Side-chain swaps in a nanobody against DNA polymerase III subunit psi

The starting design is a nanobody (VHH) that sits against a largely helical surface of its target, the psi subunit of DNA polymerase III from Haemophilus influenzae. All structures and binding outcomes described here are computed predictions, not measurements.

Target sequence: MNRRDLLLQEMGISQWELYRPEVLQGSVGISVAENIRLITVSDENISSSPLLADVLLSLNLKKENCLCLNYDQIQHMECKQPIRYWLLSENSDQIDRTLPFCKQAEQVYRSPSWQQFQSNHQAKRALWQQIQQP

Starting design: QVQLVESGGGLVQPGGSLRLSCAASGFDFNLFGMNWVRQPPGKGLEWVSDILNDNGDTTYVDSVEGRFTIIRDNDKKMVYLQMTSLKTEDTAVYYCAKDNKYSFLGRSIHEGQGTQVTVSS

Predicted starting complex, target first:
Amino acid sequence: MNRRDLLLQEMGISQWELYRPEVLQGSVGISVAENIRLITVSDENISSSPLLADVLLSLNLKKENCLCLNYDQIQHMECKQPIRYWLLSENSDQIDRTLPFCKQAEQVYRSPSWQQFQSNHQAKRALWQQIQQP
Amino acid sequence: QVQLVESGGGLVQPGGSLRLSCAASGFDFNLFGMNWVRQPPGKGLEWVSDILNDNGDTTYVDSVEGRFTIIRDNDKKMVYLQMTSLKTEDTAVYYCAKDNKYSFLGRSIHEGQGTQVTVSS
Repeated sequence: MNRRDLLLQEMGISQWELYRPEVLQGSVGISVAENIRLITVSDENISSSPLLADVLLSLNLKKENCLCLNYDQIQHMECKQPIRYWLLSENSDQIDRTLPFCKQAEQVYRSPSWQQFQSNHQAKRALWQQIQQP
Repeated sequence: QVQLVESGGGLVQPGGSLRLSCAASGFDFNLFGMNWVRQPPGKGLEWVSDILNDNGDTTYVDSVEGRFTIIRDNDKKMVYLQMTSLKTEDTAVYYCAKDNKYSFLGRSIHEGQGTQVTVSS
């Protein structure tokens, strides 16, 4: 560790190295537990909803198989197993920009925002149709 | 209070036909999509079919596509499931379910007691 790194560490700046381009290229993402089979991506908190539990049931999954992330968090994850991703947003550009971060994707599902999904039967039908596609 | 009353089940041989009925009351029927779901012996609820309230579009699970037809009558507040070419794996209690924000296509919430369909040779 050189003198510059020691000074940055003493100032608490070393925890900010993840924002430097050269450090980000070598950074290790947060490892996703092996039992996770579905990752949801939403800026709304959906983890406690009975509706999410029903969607998991339709995938033959339980709550412990699901990890709920927001659109910032998915950019920093790593996984080794195949994962299904469910992206919820009113902004199709946000979904498209997120696709490169869906690592080991077995399938990617798209829906409107969680708020819209909850009250929109057509959105639920559209998700079901995506689930049924090979 | 939402009430859904299913009827029309019974014992039928493989290849047979049945028509299930669902009488709805206690809500504005025309505002909601409706589902058929089923519970096979010893298993959880499985979504079977839906029908939209606005344009009458229908969707089916792959295993019943081409064999089952869902129909709604908004004037009588009825939903039907016409089943043909029945198979032993269609044996289940069948429920109709109103769309709501707490469930995905009726998979966990149903208001009626259901109607038993048994397909056996």

Numbering runs sequentially along each chain, without an antibody scheme, and residues belong to the binder unless identified as the target's.

The nanobody's third variable loop places F104 among target V55, F117, L127, W128 and I131. Nearby, S108 hydrogen-bonds to target D54, and R107 to the backbone of target L57. Two salt bridges join D50 to target R125 and D99 to target K124, while W47 and L105 rest against target W128.

1. The first trial, L52→N + D57→L, underperforms the starting design by a wide margin in silico. L52 originally lies against target H121, Q122 and R125, and the D57 backbone hydrogen-bonds to that same arginine. The variant cannot be placed reliably. Losing a nonpolar contact and an acid near a basic residue may both matter, and the starting design is kept.

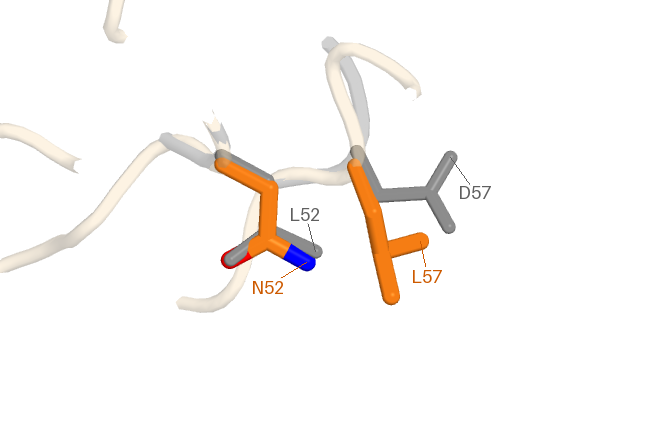
L52→N + D57→L, with the old binder laid onto the new pose, old side chains in gray and new ones in orange; target residues, blue in other close-ups, are too distant to appear. These views use one predicted model apiece and draw its polar contacts as dashes; the description keeps to bonds found in a majority of the models.

2. With L52→T + K101→Q, the nanobody underperforms in silico, and neither swap is retained. The shorter T52 has no lasting contact with the target, while Q101 trades target Q118 for S119 and forms a backbone hydrogen bond to target K124. The binder shifts, bringing L45 onto target W128 but breaking the D99 salt bridge, an exchange that appears unfavorable.

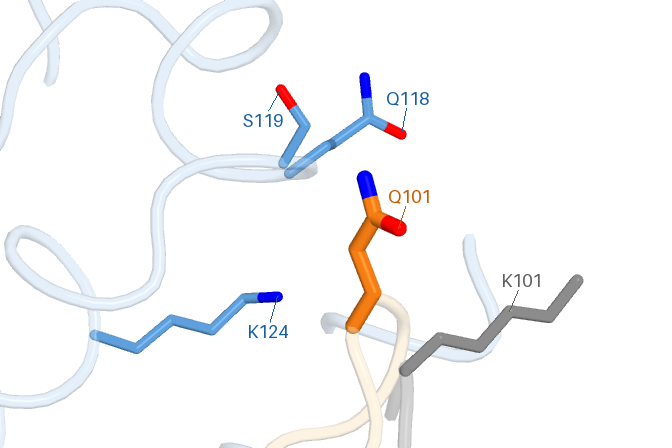
K101→Q beside target Q118, S119 and K124, with the old binder superposed on the new pose.

3. N30→S + D57→E + S108→A underperforms the starting design in silico and is dropped. N30 has no stable contact to lose, whereas D57 bonds through its backbone to target R125. Alanine lacks the hydroxyl that S108 offers target D54, a plausible cost, although the new pose is too uncertain to confirm it.

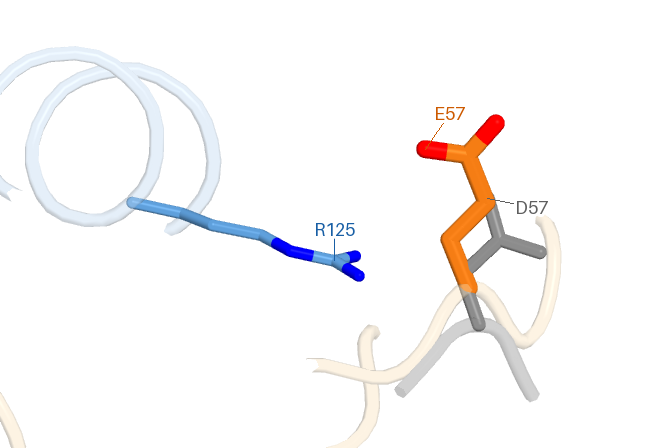
D57→E shown with target R125.

4. The pair D99→H + K101→S greatly underperforms in silico, so the starting design stands. Before the swaps, D99 touches target H121 and pairs with target K124, and K101 lies against target Q118. No dependable pose emerges afterward. Histidine cannot supply the negative charge for a salt bridge, which may account for part of the decline.

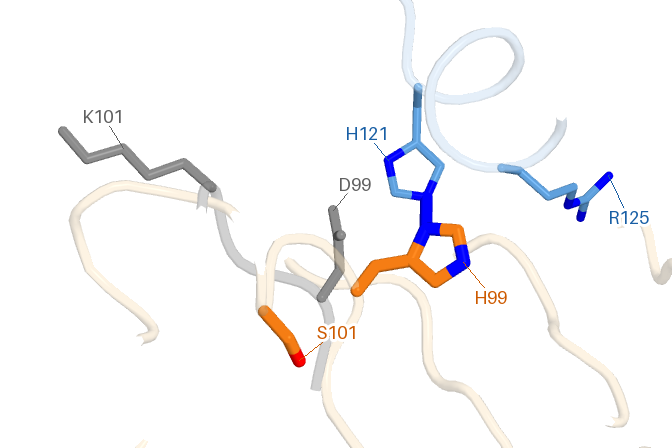
D99→H + K101→S near target H121 and R125, with the old binder overlaid on the new pose.

5. In silico, K101→D + R107→G underperforms the starting design and is set aside. D101 still meets target Q118 and adds S119, but glycine gives up the arginine's hold on target L57 and S58 and only grazes target D54. The binder moves, and new contacts from L45 and W47 apparently fail to offset those lost by L52 and R107.

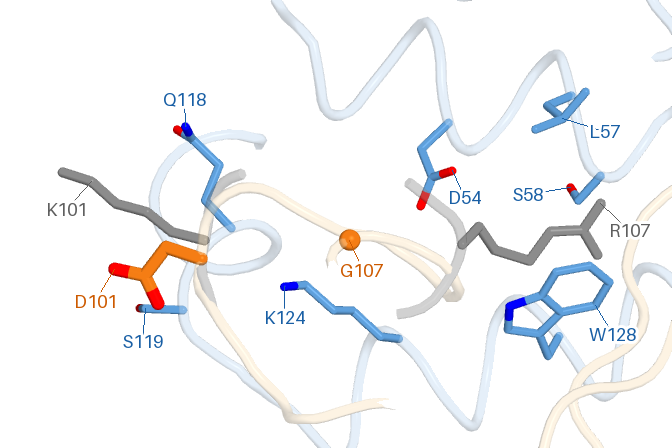
K101→D + R107→G amid target residues including D54, L57, S58, Q118 and S119.

6. Y102→S + S103→G outperforms the starting design by a wide margin in silico and becomes the best design so far. Where tyrosine only brushes the surface, S102 sits against target L51, hydrogen-bonds to target D54 and bonds through its backbone to target K124. The backbone bond at position 103 moves from target K124 to R125. As the binder resettles, N35 reaches target R125, V37 and L45 meet target W128, and L52 leaves target Q122 and R125. A smaller, more flexible loop probably permits this seating, though neither swap can be credited alone.

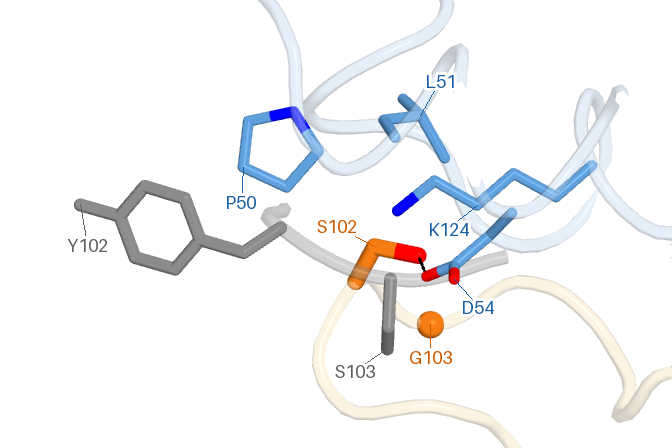
Y102→S + S103→G with target P50, L51, D54 and K124.

7. Adding N35→D + K101→R + L105→I gives a design that slightly outperforms its parent in silico, and all three swaps are carried forward. The hydrogen bond from position 35 to target R125 becomes a salt bridge, and I105 touches that arginine as well as target W128. R101 finds no consistent partner. Closer charge pairing and packing around the arginine may explain the small gain.

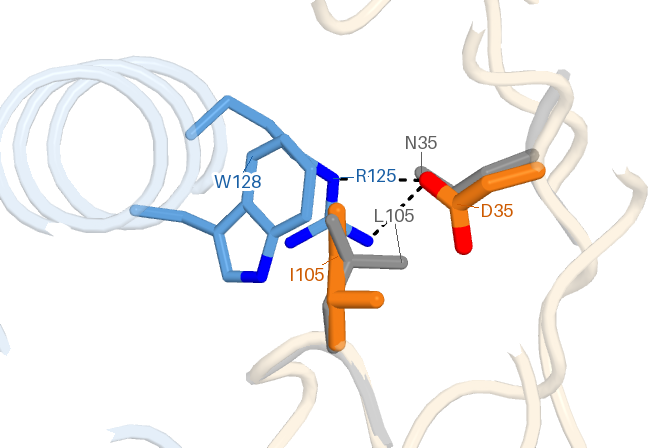
L105→I + N35→D alongside target R125 and W128.

8. G33→D + D35→N performs about level with the best design so far in silico and is not adopted. Position 35 returns from a salt bridge to a hydrogen bond with target R125, while the new D33 skims target H121 and R125. Either the relocated acid compensates, or the charge at position 35 matters little.

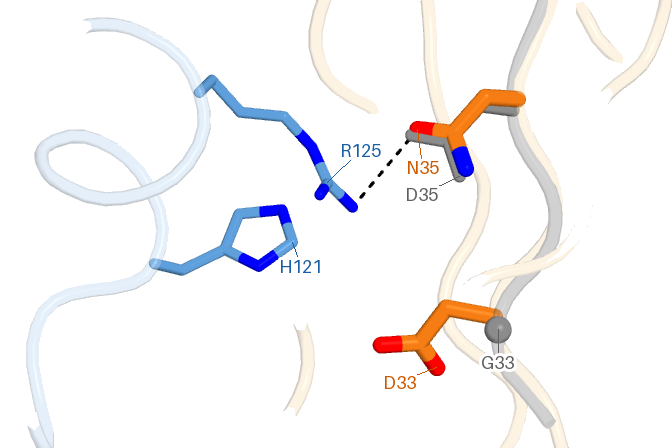
G33→D + D35→N next to target H121 and R125.

9. The combination D50→T + D99→Y + R107→M underperforms heavily in silico and is discarded. In the best design so far, D35, D50 and D99 all form salt bridges with target R125. Two are swapped away here, and the third is lost as well. Y99 bonds to target H121 and M107 lies against target D54 and L57, but these seem poor substitutes for the acidic cluster.

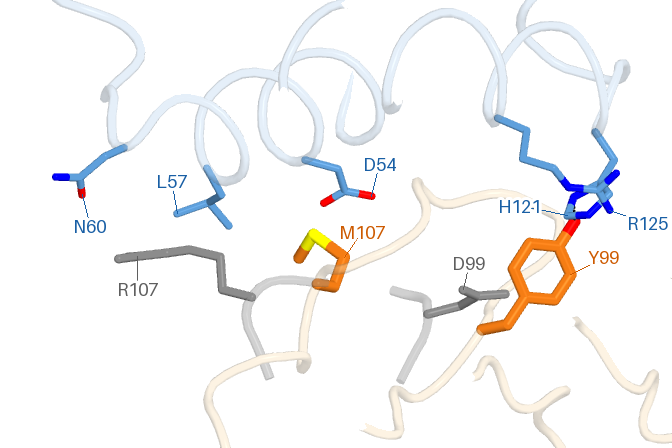
R107→M + D99→Y with target D54, L57, N60, H121 and R125.

10. A variant carrying D50→Q + N100→K + I105→F strongly underperforms in silico and goes no further. It has no reliable pose, so only the old contacts offer clues. Glutamine removes a charge paired with target R125, lysine replaces a compact hydrogen-bond partner of target D54, and phenylalanine adds bulk beside target R125 and W128. Any of these could contribute.

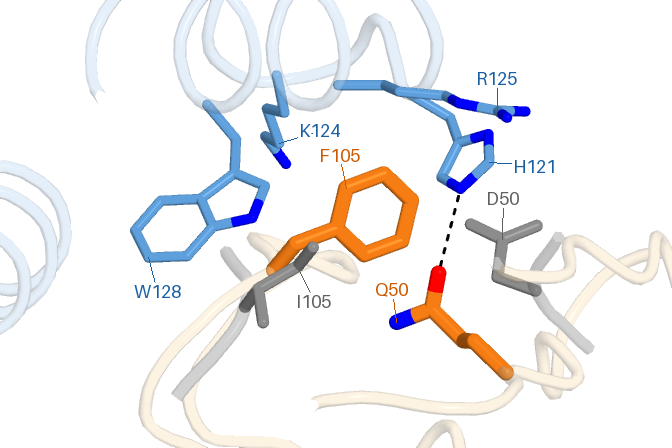
I105→F + D50→Q beside target H121, K124, R125 and W128.

11. I105→L + G106→A underperforms in silico, leaving the best design so far unchanged. Leucine touches target R125 and W128 just as isoleucine does, and position 106 has no persistent contact before or after. Elsewhere, W47 gains target Q122 and L45 loses its packing against target Q132. These small differences do not clearly explain the result.

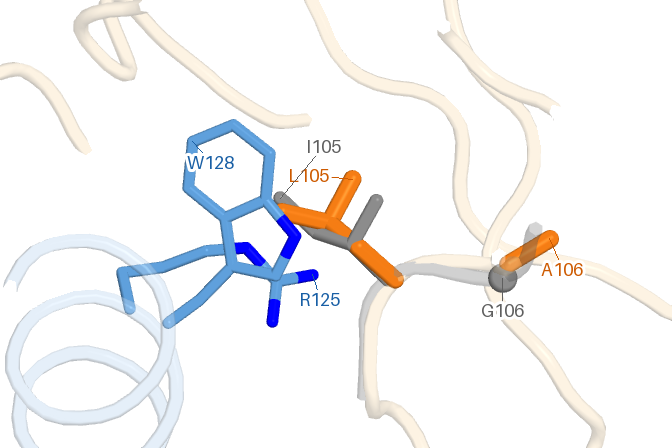
I105→L + G106→A shown with target R125 and W128.

12. After S102→Y + G103→S + R107→G, the design underperforms by a large margin in silico, and the swaps are rejected. The first two restore the original loop residues where S102 and G103 engage target L51, D54, K124 and R125, and the third removes a side chain resting on target L57. The variant's placement is unresolved, consistent with this seating needing small residues at 102 and 103.

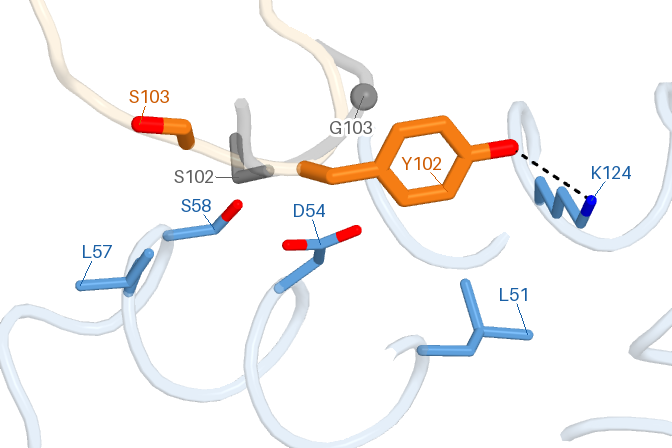
S102→Y + G103→S near target L51, D54, L57, S58 and K124, with the old binder laid onto the new pose.

13. In silico, D35→N + N100→S + I105→F greatly underperforms the best design so far, which is kept. N35 makes a hydrogen bond to target R125 in place of a salt bridge, S100 preserves the bond to target D54, and F105 still meets target R125 and W128. However, D50 loses target H121. The larger ring may disturb the fit, but the contacts hardly account for so large a drop.

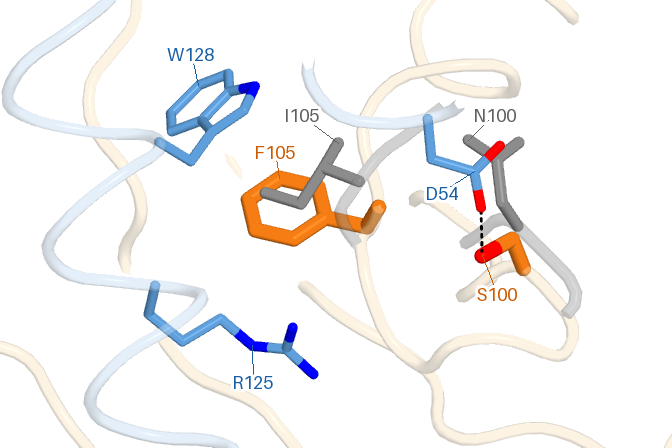
I105→F + N100→S with target D54, R125 and W128.

14. The swaps D50→L + G103→A + R107→L markedly underperform in silico and are abandoned. No trustworthy pose is found. Leucine can reproduce neither the salt bridge from D50 to target R125 nor its hydrogen bond to target H121, and alanine may restrict the backbone that G103 presents to the arginine. The effect of replacing R107, beside target L57, cannot be separated from these.

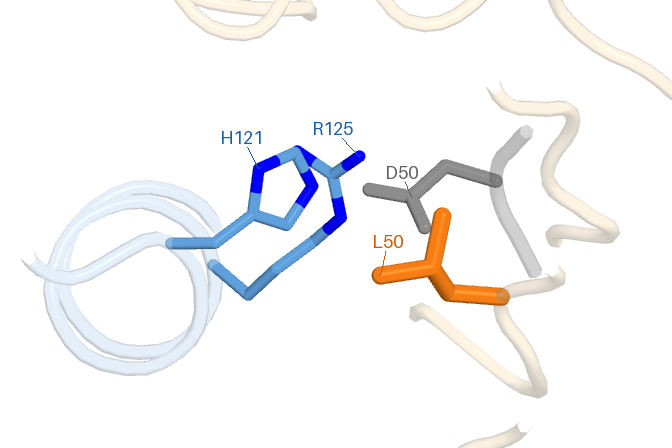
D50→L next to target H121 and R125.

15. D35→Y + G103→W + I105→Y severely underperforms in silico, and none of it is retained. Three large aromatic side chains replace residues that all contact target R125, through a salt bridge, a backbone bond and packing, respectively. Crowding is a likely cause, though there is no credible new pose to inspect.

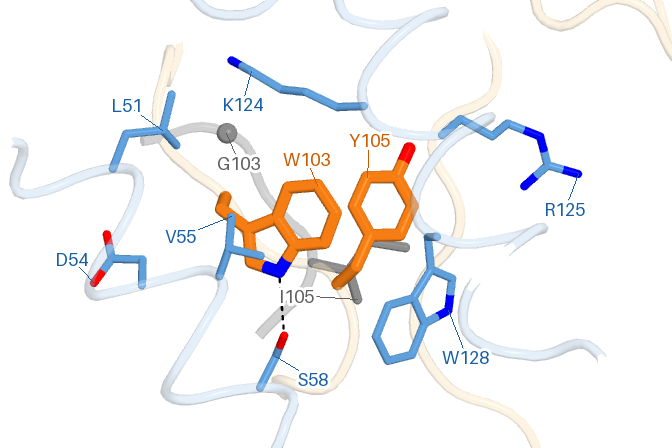
G103→W + I105→Y among target residues including L51, D54, K124, R125 and W128.

16. With N100→S + G106→A + I109→P, the nanobody outperforms the best design so far in silico and takes its place. S100 keeps the contacts with target D54, and P109 stays against target W128. A106 now rests on target D54 and L57, while R107 leaves the latter, and I105 gains a backbone hydrogen bond to target W128. Proline may shape the loop so that alanine reaches the surface. The other two swaps also appear in underperforming trials 11 and 13, so their value may depend on their neighbors.

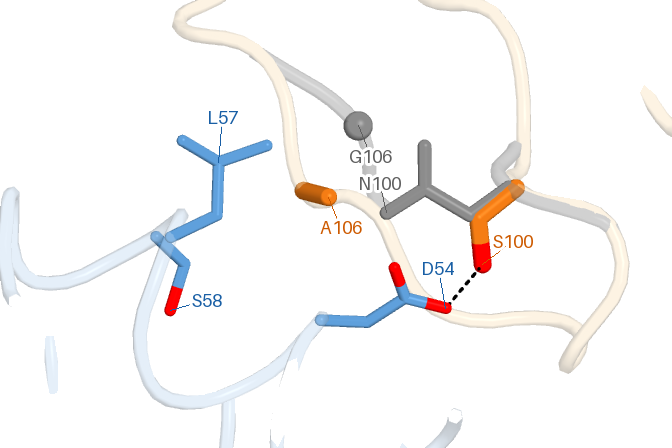
N100→S + G106→A alongside target D54, L57 and S58.

17. S102→F + I105→P underperforms this new parent by a wide margin in silico and is dropped. Phenylalanine reaches target P50 and L51 but forfeits the serine's hydrogen bond to target D54. Proline keeps the packing at position 105, yet the backbone bond to target W128 disappears. A106 also loses target D54 and L57, suggesting that the disturbance spreads along the loop.

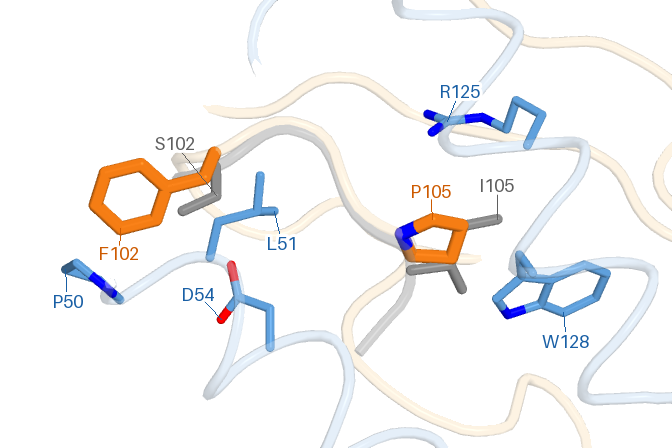
S102→F + I105→P with target P50, L51, D54, R125 and W128.

18. The set S102→D + G103→S + I105→L strongly underperforms in silico, and the best design so far stands. The variant cannot be positioned with confidence. Aspartate puts a negative charge where serine bonds to target D54, so repulsion is plausible. The other swaps may unsettle the contacts that G103 and I105 make around target R125.

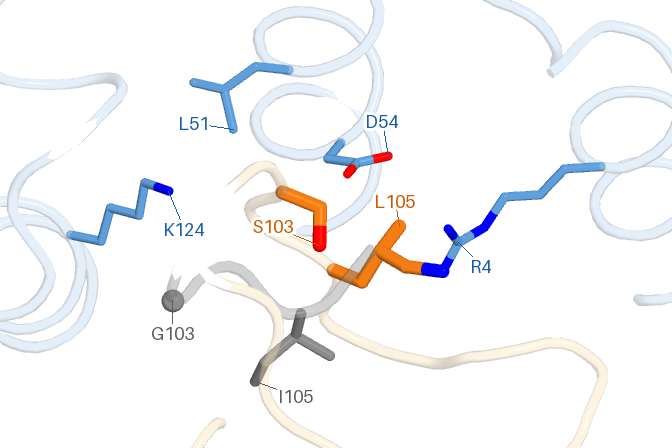
I105→L + G103→S near target R4, L51, D54 and K124, with the old binder superposed on the new pose.

The best design overall comes from trial 16 and far outperforms the starting design in silico, with a confidently predicted interface. It carries N35→D + N100→S + K101→R + Y102→S + S103→G + L105→I + G106→A + I109→P.

Final design: QVQLVESGGGLVQPGGSLRLSCAASGFDFNLFGMDWVRQPPGKGLEWVSDILNDNGDTTYVDSVEGRFTIIRDNDKKMVYLQMTSLKTEDTAVYYCAKDSRSGFIARSPHEGQGTQVTVSS

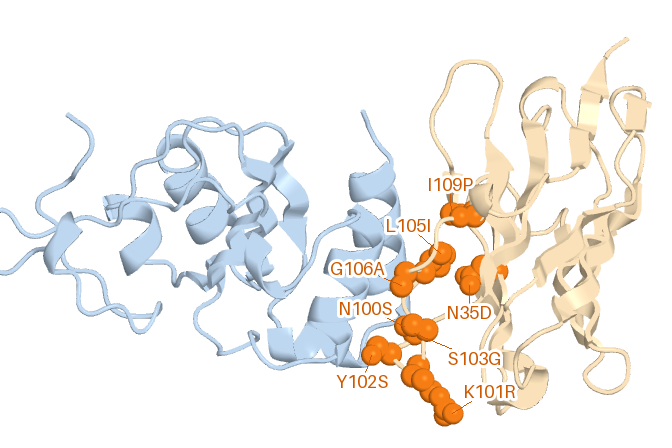
The whole final complex, with the target in pale blue, the binder in pale orange and side chains that differ from the start as orange spheres.

Against this target, the predictions favor a binder that combines acidic, nonpolar and small polar contacts. Acids at 35, 50 and 99 surround target R125, with D50 also engaging target H121, although asparagine at 35 is tolerated alongside an acid at 33. F104 lies among target L51, V55, F117, L127 and W128, while V37, L45, W47, I105 and P109 gather around that tryptophan. Positions 37, 45, 47 and 104 are never varied, so their importance is inferred from contacts alone. Target D54 is served by small hydrogen-bond donors at 100 and 102, with A106 packed beside it in the presence of P109.

Above all, the predictions favor serine at 102 together with glycine at 103, the pair behind the largest gain. They disfavor combinations that remove the acids at 50 or 99, put bulk or negative charge at 102, enlarge 103, or replace isoleucine at 105, especially with an aromatic residue or proline. Because every trial changes several residues, these preferences are best supported in the combinations tested.